# A nanobody against the methyltransferase RsmD

## The starting design

The starting design is a nanobody modelled with all three CDR loops against the 16S rRNA (guanine(966)-N(2))-methyltransferase RsmD from an Acholeplasmataceae bacterium. Nothing here has been measured: all structures and effects are predictions.

Target: MKIISGKHRSRIIKYHKSETTRPTSNMVREGVFNMLSDITDFTVLDLFAGSGQYGLEALSRGAKHVYFNDIDRKNVKLIKENIKSLNEELNATVHNLDYEKAINHYENNNLKFDLIFIDPPYFKGIYENVIKLILPRLNETGVIIIEISKTLDLDLSNFNIEILKDRNYGSKRILIITSI

Starting nanobody: DVQLVESGGGLVQAGGSLRLSCAASGFTFSEDKMYWGRQAPGKGREWVSGIGWSGNVKAYASSVKGRFTISRDNAKNTLYLQMNNLKPEDTALYYCVKEVDLDLENPHYYDPLTYWGQGTQVTVSS

Here is the predicted structure of the unmutated complex.
């Protein structure tokens, strides 16, 4: 697994051995960042971080600070190892919470974000619930990146949002949304 | 329980030097980033310096950059601040700071979620 662009370009990052690295996974991440403008000085949230691939790429591309969260302690340990290998320890905060508790913590600390990545494990209603809870944490011009299965029928009509991009990359669908 | 105990403050003349220490316990020091903060009389709290858990990444407020050096000894669970070329405006209560670890083993711990010590007084005379 490697960083695609920025100050850490081509650096190897660790990932779970139980996951197979596929070309579509690298293609999805590259596609997402190609759809974004310059993210220099952004405050970023990687809410379901896994090995931290989105958040670490954002750090490499000049994000001011990245908040990583994951419910799995093995993922949190891996994220911290990757941050250390990139010398980004002061530009990153790592939490080990379920997503509802993480969002509650951000609210209590008045944290808002310019860029939010949402790539949760699927269960019915997860995307709608995450979006409902996280929208107040989005800065005025911020965007949310949602990675979903290509076949998932997701209805966002009940939210005050605009879909800026809607792209397919292999089996994945990427939505970029903003608050109205 | 997290404990942070600062020492090394005192009275020093302008241009002088002091070295502050912070003895840490009650958490895995080597896995956490650490900070120094200060509070001058009648002023709000000011961030001074930060250091990553490896000790290799450091940052400084513009008012102290080039004069202060943060370091850590993970084997001794100790944070340091070397202060050189001290100025009267550096007069403050100095304290070390740790952010709260938020994880499933401590889900009830919350805001205001910074640990800090009692502080050590630094007074710089002109």

Numbering runs sequentially along each chain, with no antibody scheme. Binder CDR1 and CDR2 cover the target's E89–L90 loop and neighbouring helix. In CDR3, binder L102 and L104 form backbone hydrogen bonds with target strand residue N96. Each round edits the reference, the best design so far.

## Contacts across the three loops

Q: Round 1 tries K33P/E105D/D111N, in CDR1 and CDR3. What happens?

A: The edits are predicted to weaken binding, and no reliable pose emerges. Binder K33 hydrogen-bonds to target T93 and the A92 backbone, which proline's side chain cannot do. That loss may outweigh changes at the two peripheral acids.

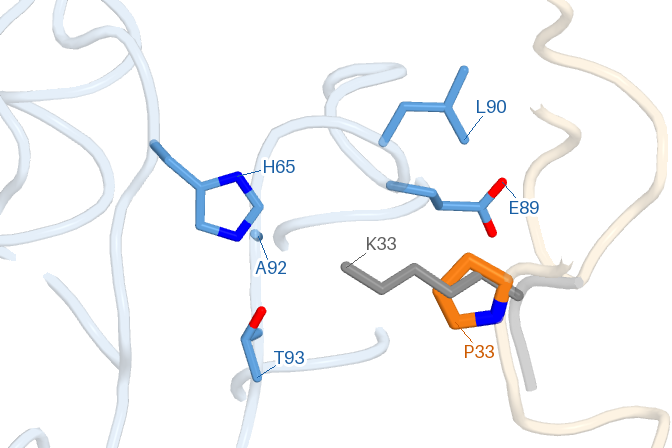
K33P near target E89, L90, A92 and T93, with the old side chain gray, the new one orange and target residues blue. In every panel, a dashed line is a polar contact in that particular model; some don't hold up in repeat predictions, and the text doesn't count them.

Q: How does W53L/S54L/L113Y fare in round 2?

A: It is inferior by the score, with its placement uncertain. Binder W53 lies against target K80, I83, K84 and E89, and both it and S54 hydrogen-bond to E89. Leucines offer no polar side-chain groups, a possible drawback on this charged patch.

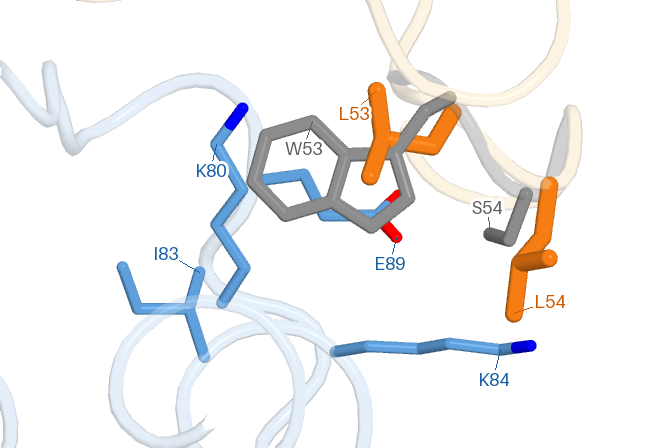
W53L/S54L, overlaid on the reference pose, near target K84 and E89.

Q: What does G50D/L104K/P107Y do in round 3?

A: The predicted effect is negative, and the pose is unresolved. Lysine replaces a leucine touching target I71, bringing positive charge toward target R73, while aspartate arrives beside hydrophobic target L90. Either mismatch could contribute.

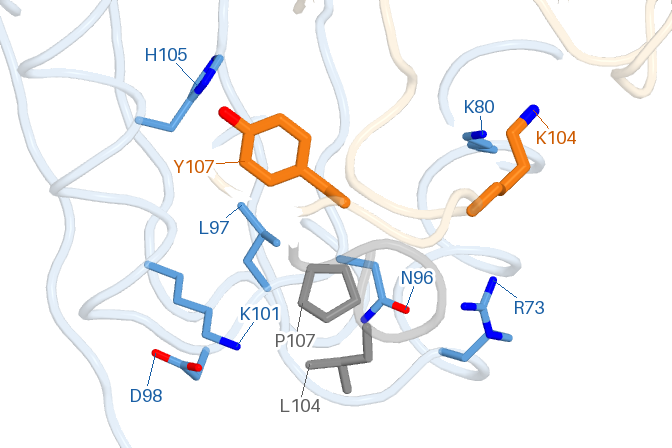
L104K/P107Y, overlaid on the reference pose, near target R73, N96 and K101.

Q: Round 4 brings G50L/K58W/D111S. What follows?

A: The modelled interface deteriorates, leaving no dependable arrangement. Binder G50 and K58 only graze target L90, as D111 does target N108 and N109. Added bulk might crowd CDR2, but such faint contacts explain little.

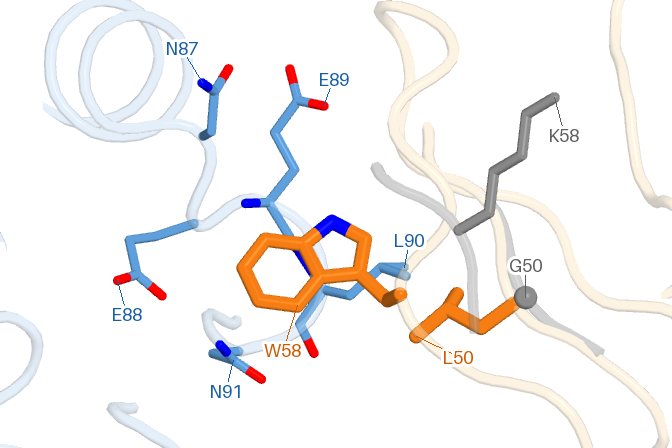
K58W/G50L, overlaid on the reference pose, near target L90.

## CDR3 and the target's R73

Q: What comes of I51F/D103Y/E105W in round 5?

A: These edits are predicted to impair binding, and the nanobody finds no clear position. Binder D103 forms a salt bridge with target R73, and E105 lies nearby. Making both aromatic plausibly leaves the arginine without a charged partner.

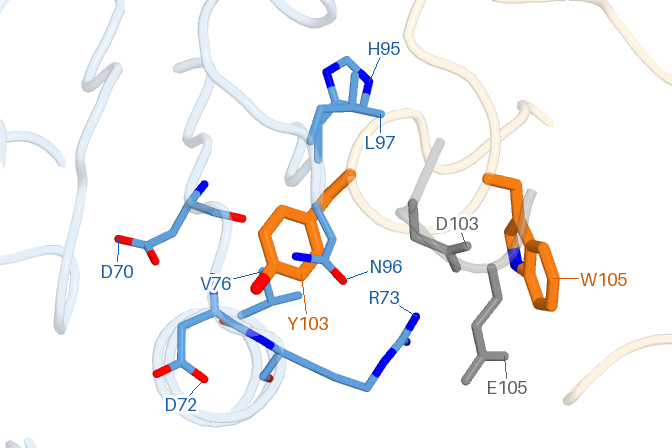
D103Y/E105W, overlaid on the reference pose, near target R73 and N96.

Q: What comes of E105D/D111N/P112Q in round 6?

A: These edits are predicted to improve binding, and the variant becomes the reference. Where E105 only brushed target R73, the shorter D105 forms a salt bridge. Binder N111 and Q112 touch the target helix around N109 lightly, and K33 gains a hydrogen bond to the target's E89 backbone. Round 1 shared two of these edits, so its result probably reflects K33P, the absence of P112Q, or both.

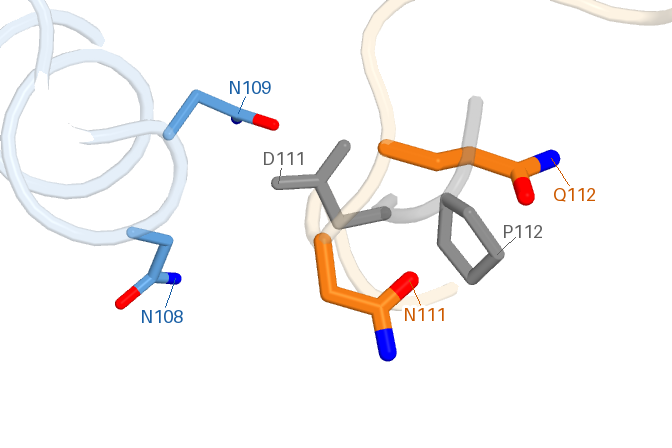
D111N/P112Q near target N108 and N109.

## The L90 loop and the H105–N109 helix

Q: How does round 7's S54D/Y110L/L113Q compare?

A: It is far inferior by the score, with no trustworthy pose. In the reference, binder Y110 rests against target L97 and H105, and L113 against target N109. Leucine may not replace the ring's broad surface, while D54 puts an acid near target E89.

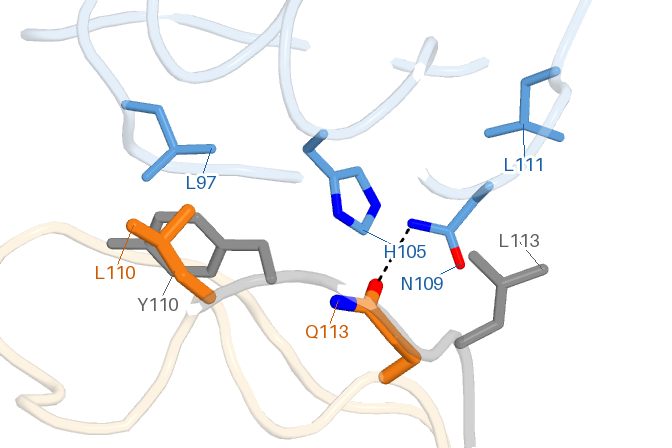
Y110L/L113Q near target L97, H105, N109 and L111.

Q: Round 8 confines G50V/G52F/V57H to CDR2. What is the effect?

A: The predicted effect is strongly negative, and docking is uncertain. Both glycines sit at the edge of target L90, while binder V57 nestles against target N87 and L90. Three larger side chains may not fit there.

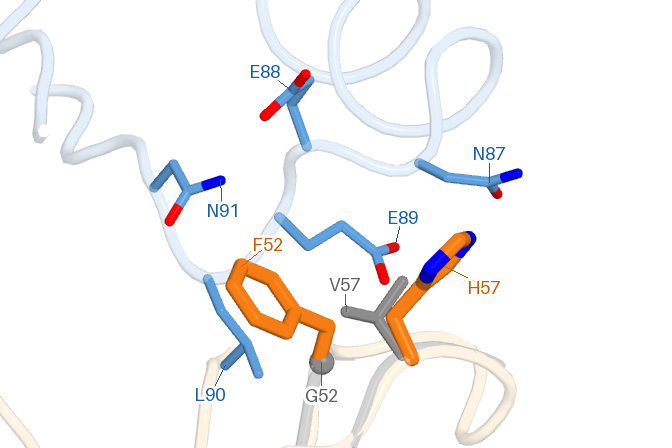
V57H/G52F, overlaid on the reference pose, near target N87, E89 and L90.

Q: What does D32N/Q112P/T114D do in round 9?

A: It is predicted to weaken binding greatly, and no settled complex appears. Binder D32 and T114 have no lasting target contacts, and Q112 only skims target H105 and N109, so contacts do not explain the drop. Restoring proline might constrain CDR3 unfavorably.

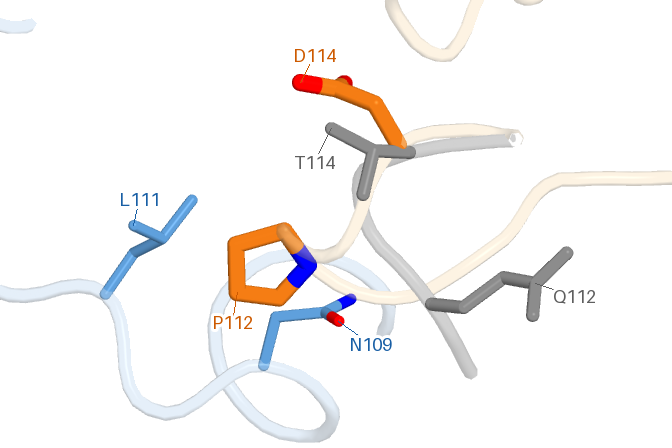
Q112P/T114D, overlaid on the reference pose, near target N109 and L111.

Q: What does S54D/L113Q/T114F do in round 10?

A: It is predicted to strengthen binding greatly, and becomes the reference. Binder Q113 keeps the contact with target N109 and also reaches target L111. Neither D54 nor F114 touches the target consistently.

Binder W53 loses target I83 and one hydrogen bond to E89. CDR1 engages more, however: the E31 backbone bonds to target K84 and K33 lies against target E89, although D32 also nears that like charge. Round 7 shared S54D/L113Q, which suggests that keeping Y110, adding F114, or both make the difference.

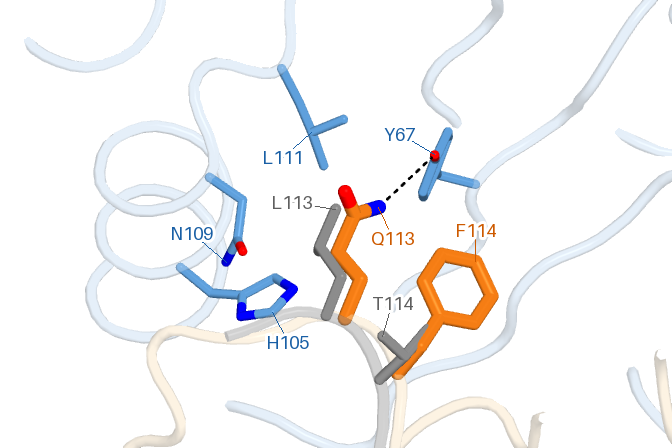
L113Q/T114F near target H105, N109 and L111.

## The N96 strand and its surroundings

Q: Where does K58W/L102Y/Y110T leave the design in round 11?

A: The modelled interface deteriorates sharply, and the pose becomes unreliable. Binder L102 fits against target H95, L97 and H105 while its backbone pairs with N96. A bulkier tyrosine could disturb that pairing. Binder Y110, whose backbone now bonds to target H105, changes too, so the cause stays open.

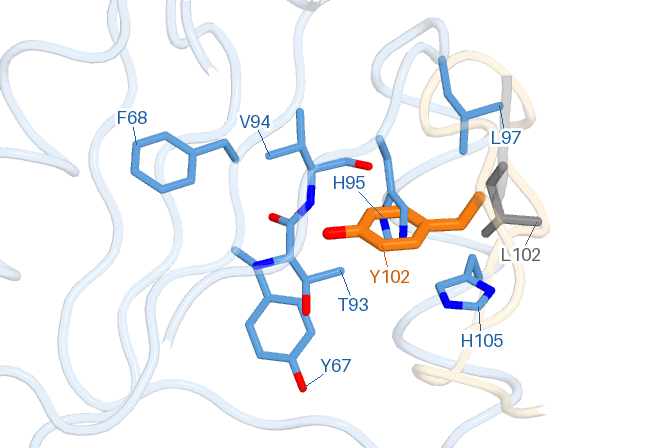
L102Y, overlaid on the reference pose, near target H95, L97 and H105.

Q: Round 12 tries G52Y/Y109S/N111I. What results?

A: Binding is predicted to be heavily impaired, with no convincing placement. Binder N111 now hydrogen-bonds to target N108, which isoleucine's side chain cannot do. Tyrosine at 52 might also crowd target E89 and L90. Binder Y109 has no stable target contact to lose.

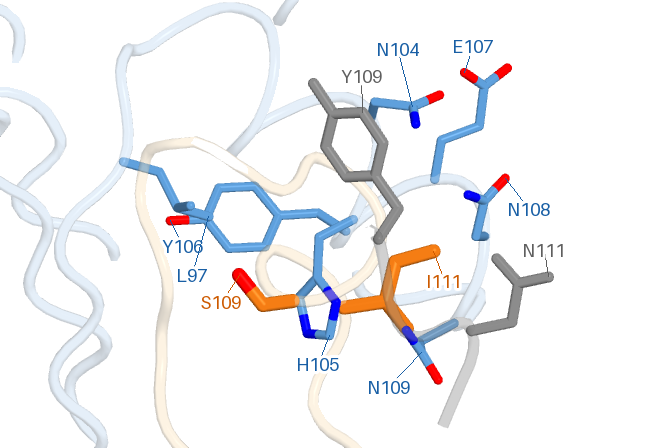
N111I/Y109S, overlaid on the reference pose, near target H105, N108 and N109.

## Around K84, E89 and L90

Q: How does K33N/D103E/Y109S fare in round 13?

A: It is far inferior by the score, and its position is undetermined. Binder K33 lies along target E89 and L90 and bonds to the backbones of E89 and A92. Asparagine, shorter and neutral, probably cannot do all this. Binder D103, now resting against target N96, is lengthened as well.

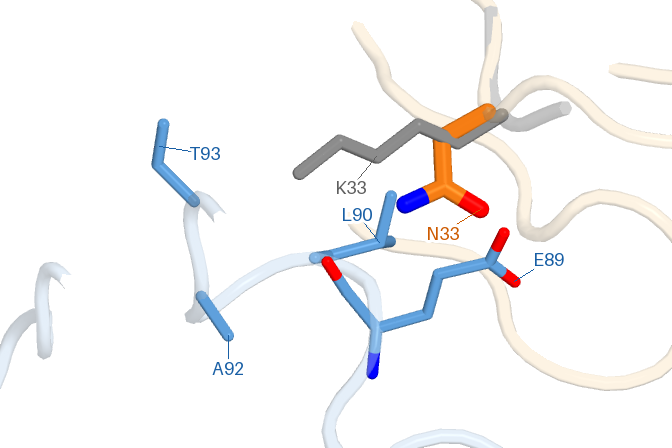
K33N, overlaid on the reference pose, near target E89, L90 and A92.

Q: What is the effect of W53D/Y109W/N111V in round 14?

A: The predicted effect is negative. Binder D53 and D54 both form salt bridges with target K84, but both approach acidic E89. Binder W109 gains contacts with target L97, K101, N104 and H105, while V111 loses the hydrogen bond to target N108. CDR1 also gives up the contacts gained in round 10. The new interactions apparently do not repay these costs.

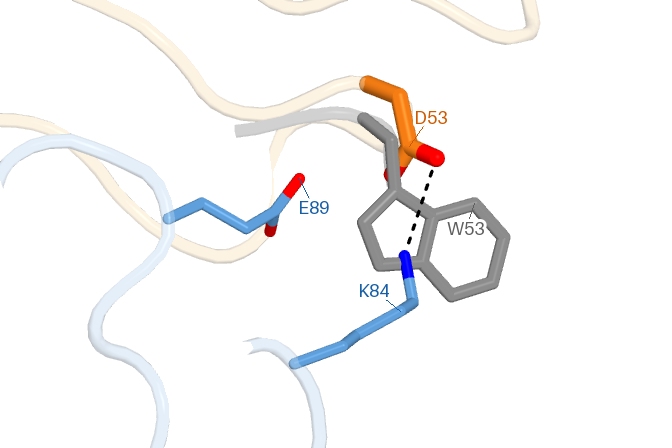
W53D near target K84 and E89.

Q: Round 15 makes Y35W/G50A/D105S. What happens?

A: The edits are predicted to weaken binding substantially. Binder A50 now meets target L90, but W35 loses the contact tyrosine had there. Neutral S105 cannot keep the salt bridge with target R73. CDR1 again loses its round 10 contacts, and binder D54 nears target E89. Any of these could contribute.

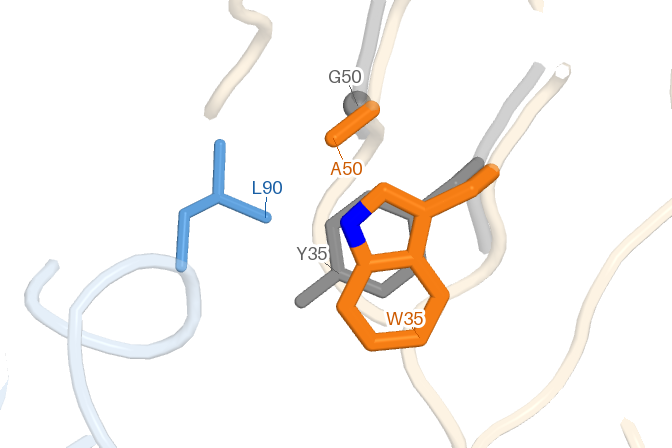
G50A/Y35W near target L90.

Q: How does G50D/L102T/Q112R compare in round 16?

A: The modelled interface deteriorates severely, with no credible pose. Threonine offers less hydrophobic surface than leucine to target H95, L97 and H105. Aspartate beside target L90 and arginine near target H105 and N109 may add to the cost.

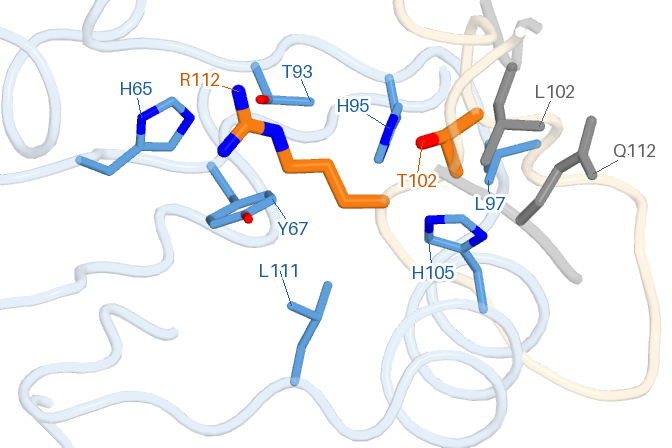
L102T/Q112R, overlaid on the reference pose, near target H95, L97 and H105.

## The whole interface

The best design is the round 10 variant, carrying S54D/E105D/D111N/P112Q/L113Q/T114F. It is far superior to the start by the score, and its interface is predicted with confidence.

Final nanobody: DVQLVESGGGLVQAGGSLRLSCAASGFTFSEDKMYWGRQAPGKGREWVSGIGWDGNVKAYASSVKGRFTISRDNAKNTLYLQMNNLKPEDTALYYCVKEVDLDLDNPHYYNQQFYWGQGTQVTVSS

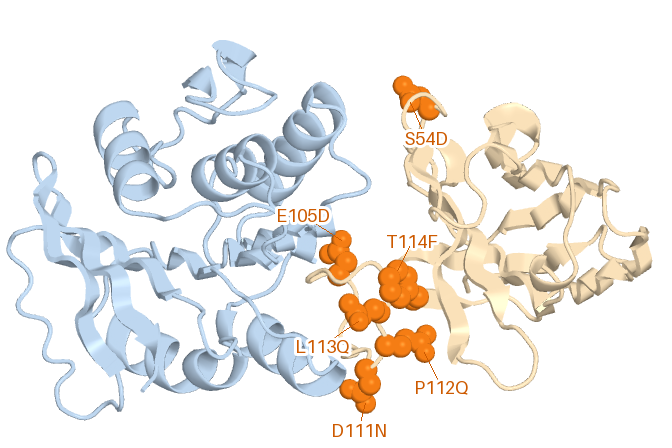
The final complex, with the target pale blue, the binder pale orange and side chains that differ from the start as orange spheres.

Every round changes three residues, so preferences at single positions are inferences. Along the target's N96 strand, the predictions favor leucines at binder 102 and 104, which pair their backbones with N96 and cover target H95, L97 and I71. Target R73 suits an acidic partner, supplied by D105.

At the target's E89–A92 loop, the predictions favor a long, positive hydrogen-bond donor at binder 33, with Y35 and V57 against target L90 and W53 across target K84 and E89. On the target's H105–N109 helix, they favor keeping Y110 and using amides at binder 111–113. They also favor the design with F114, though contacts do not explain why.

The predictions argue against enlarging binder G50 or G52, replacing K33 or L102, removing the acid near target R73, or trading W53 for another acid beside target E89.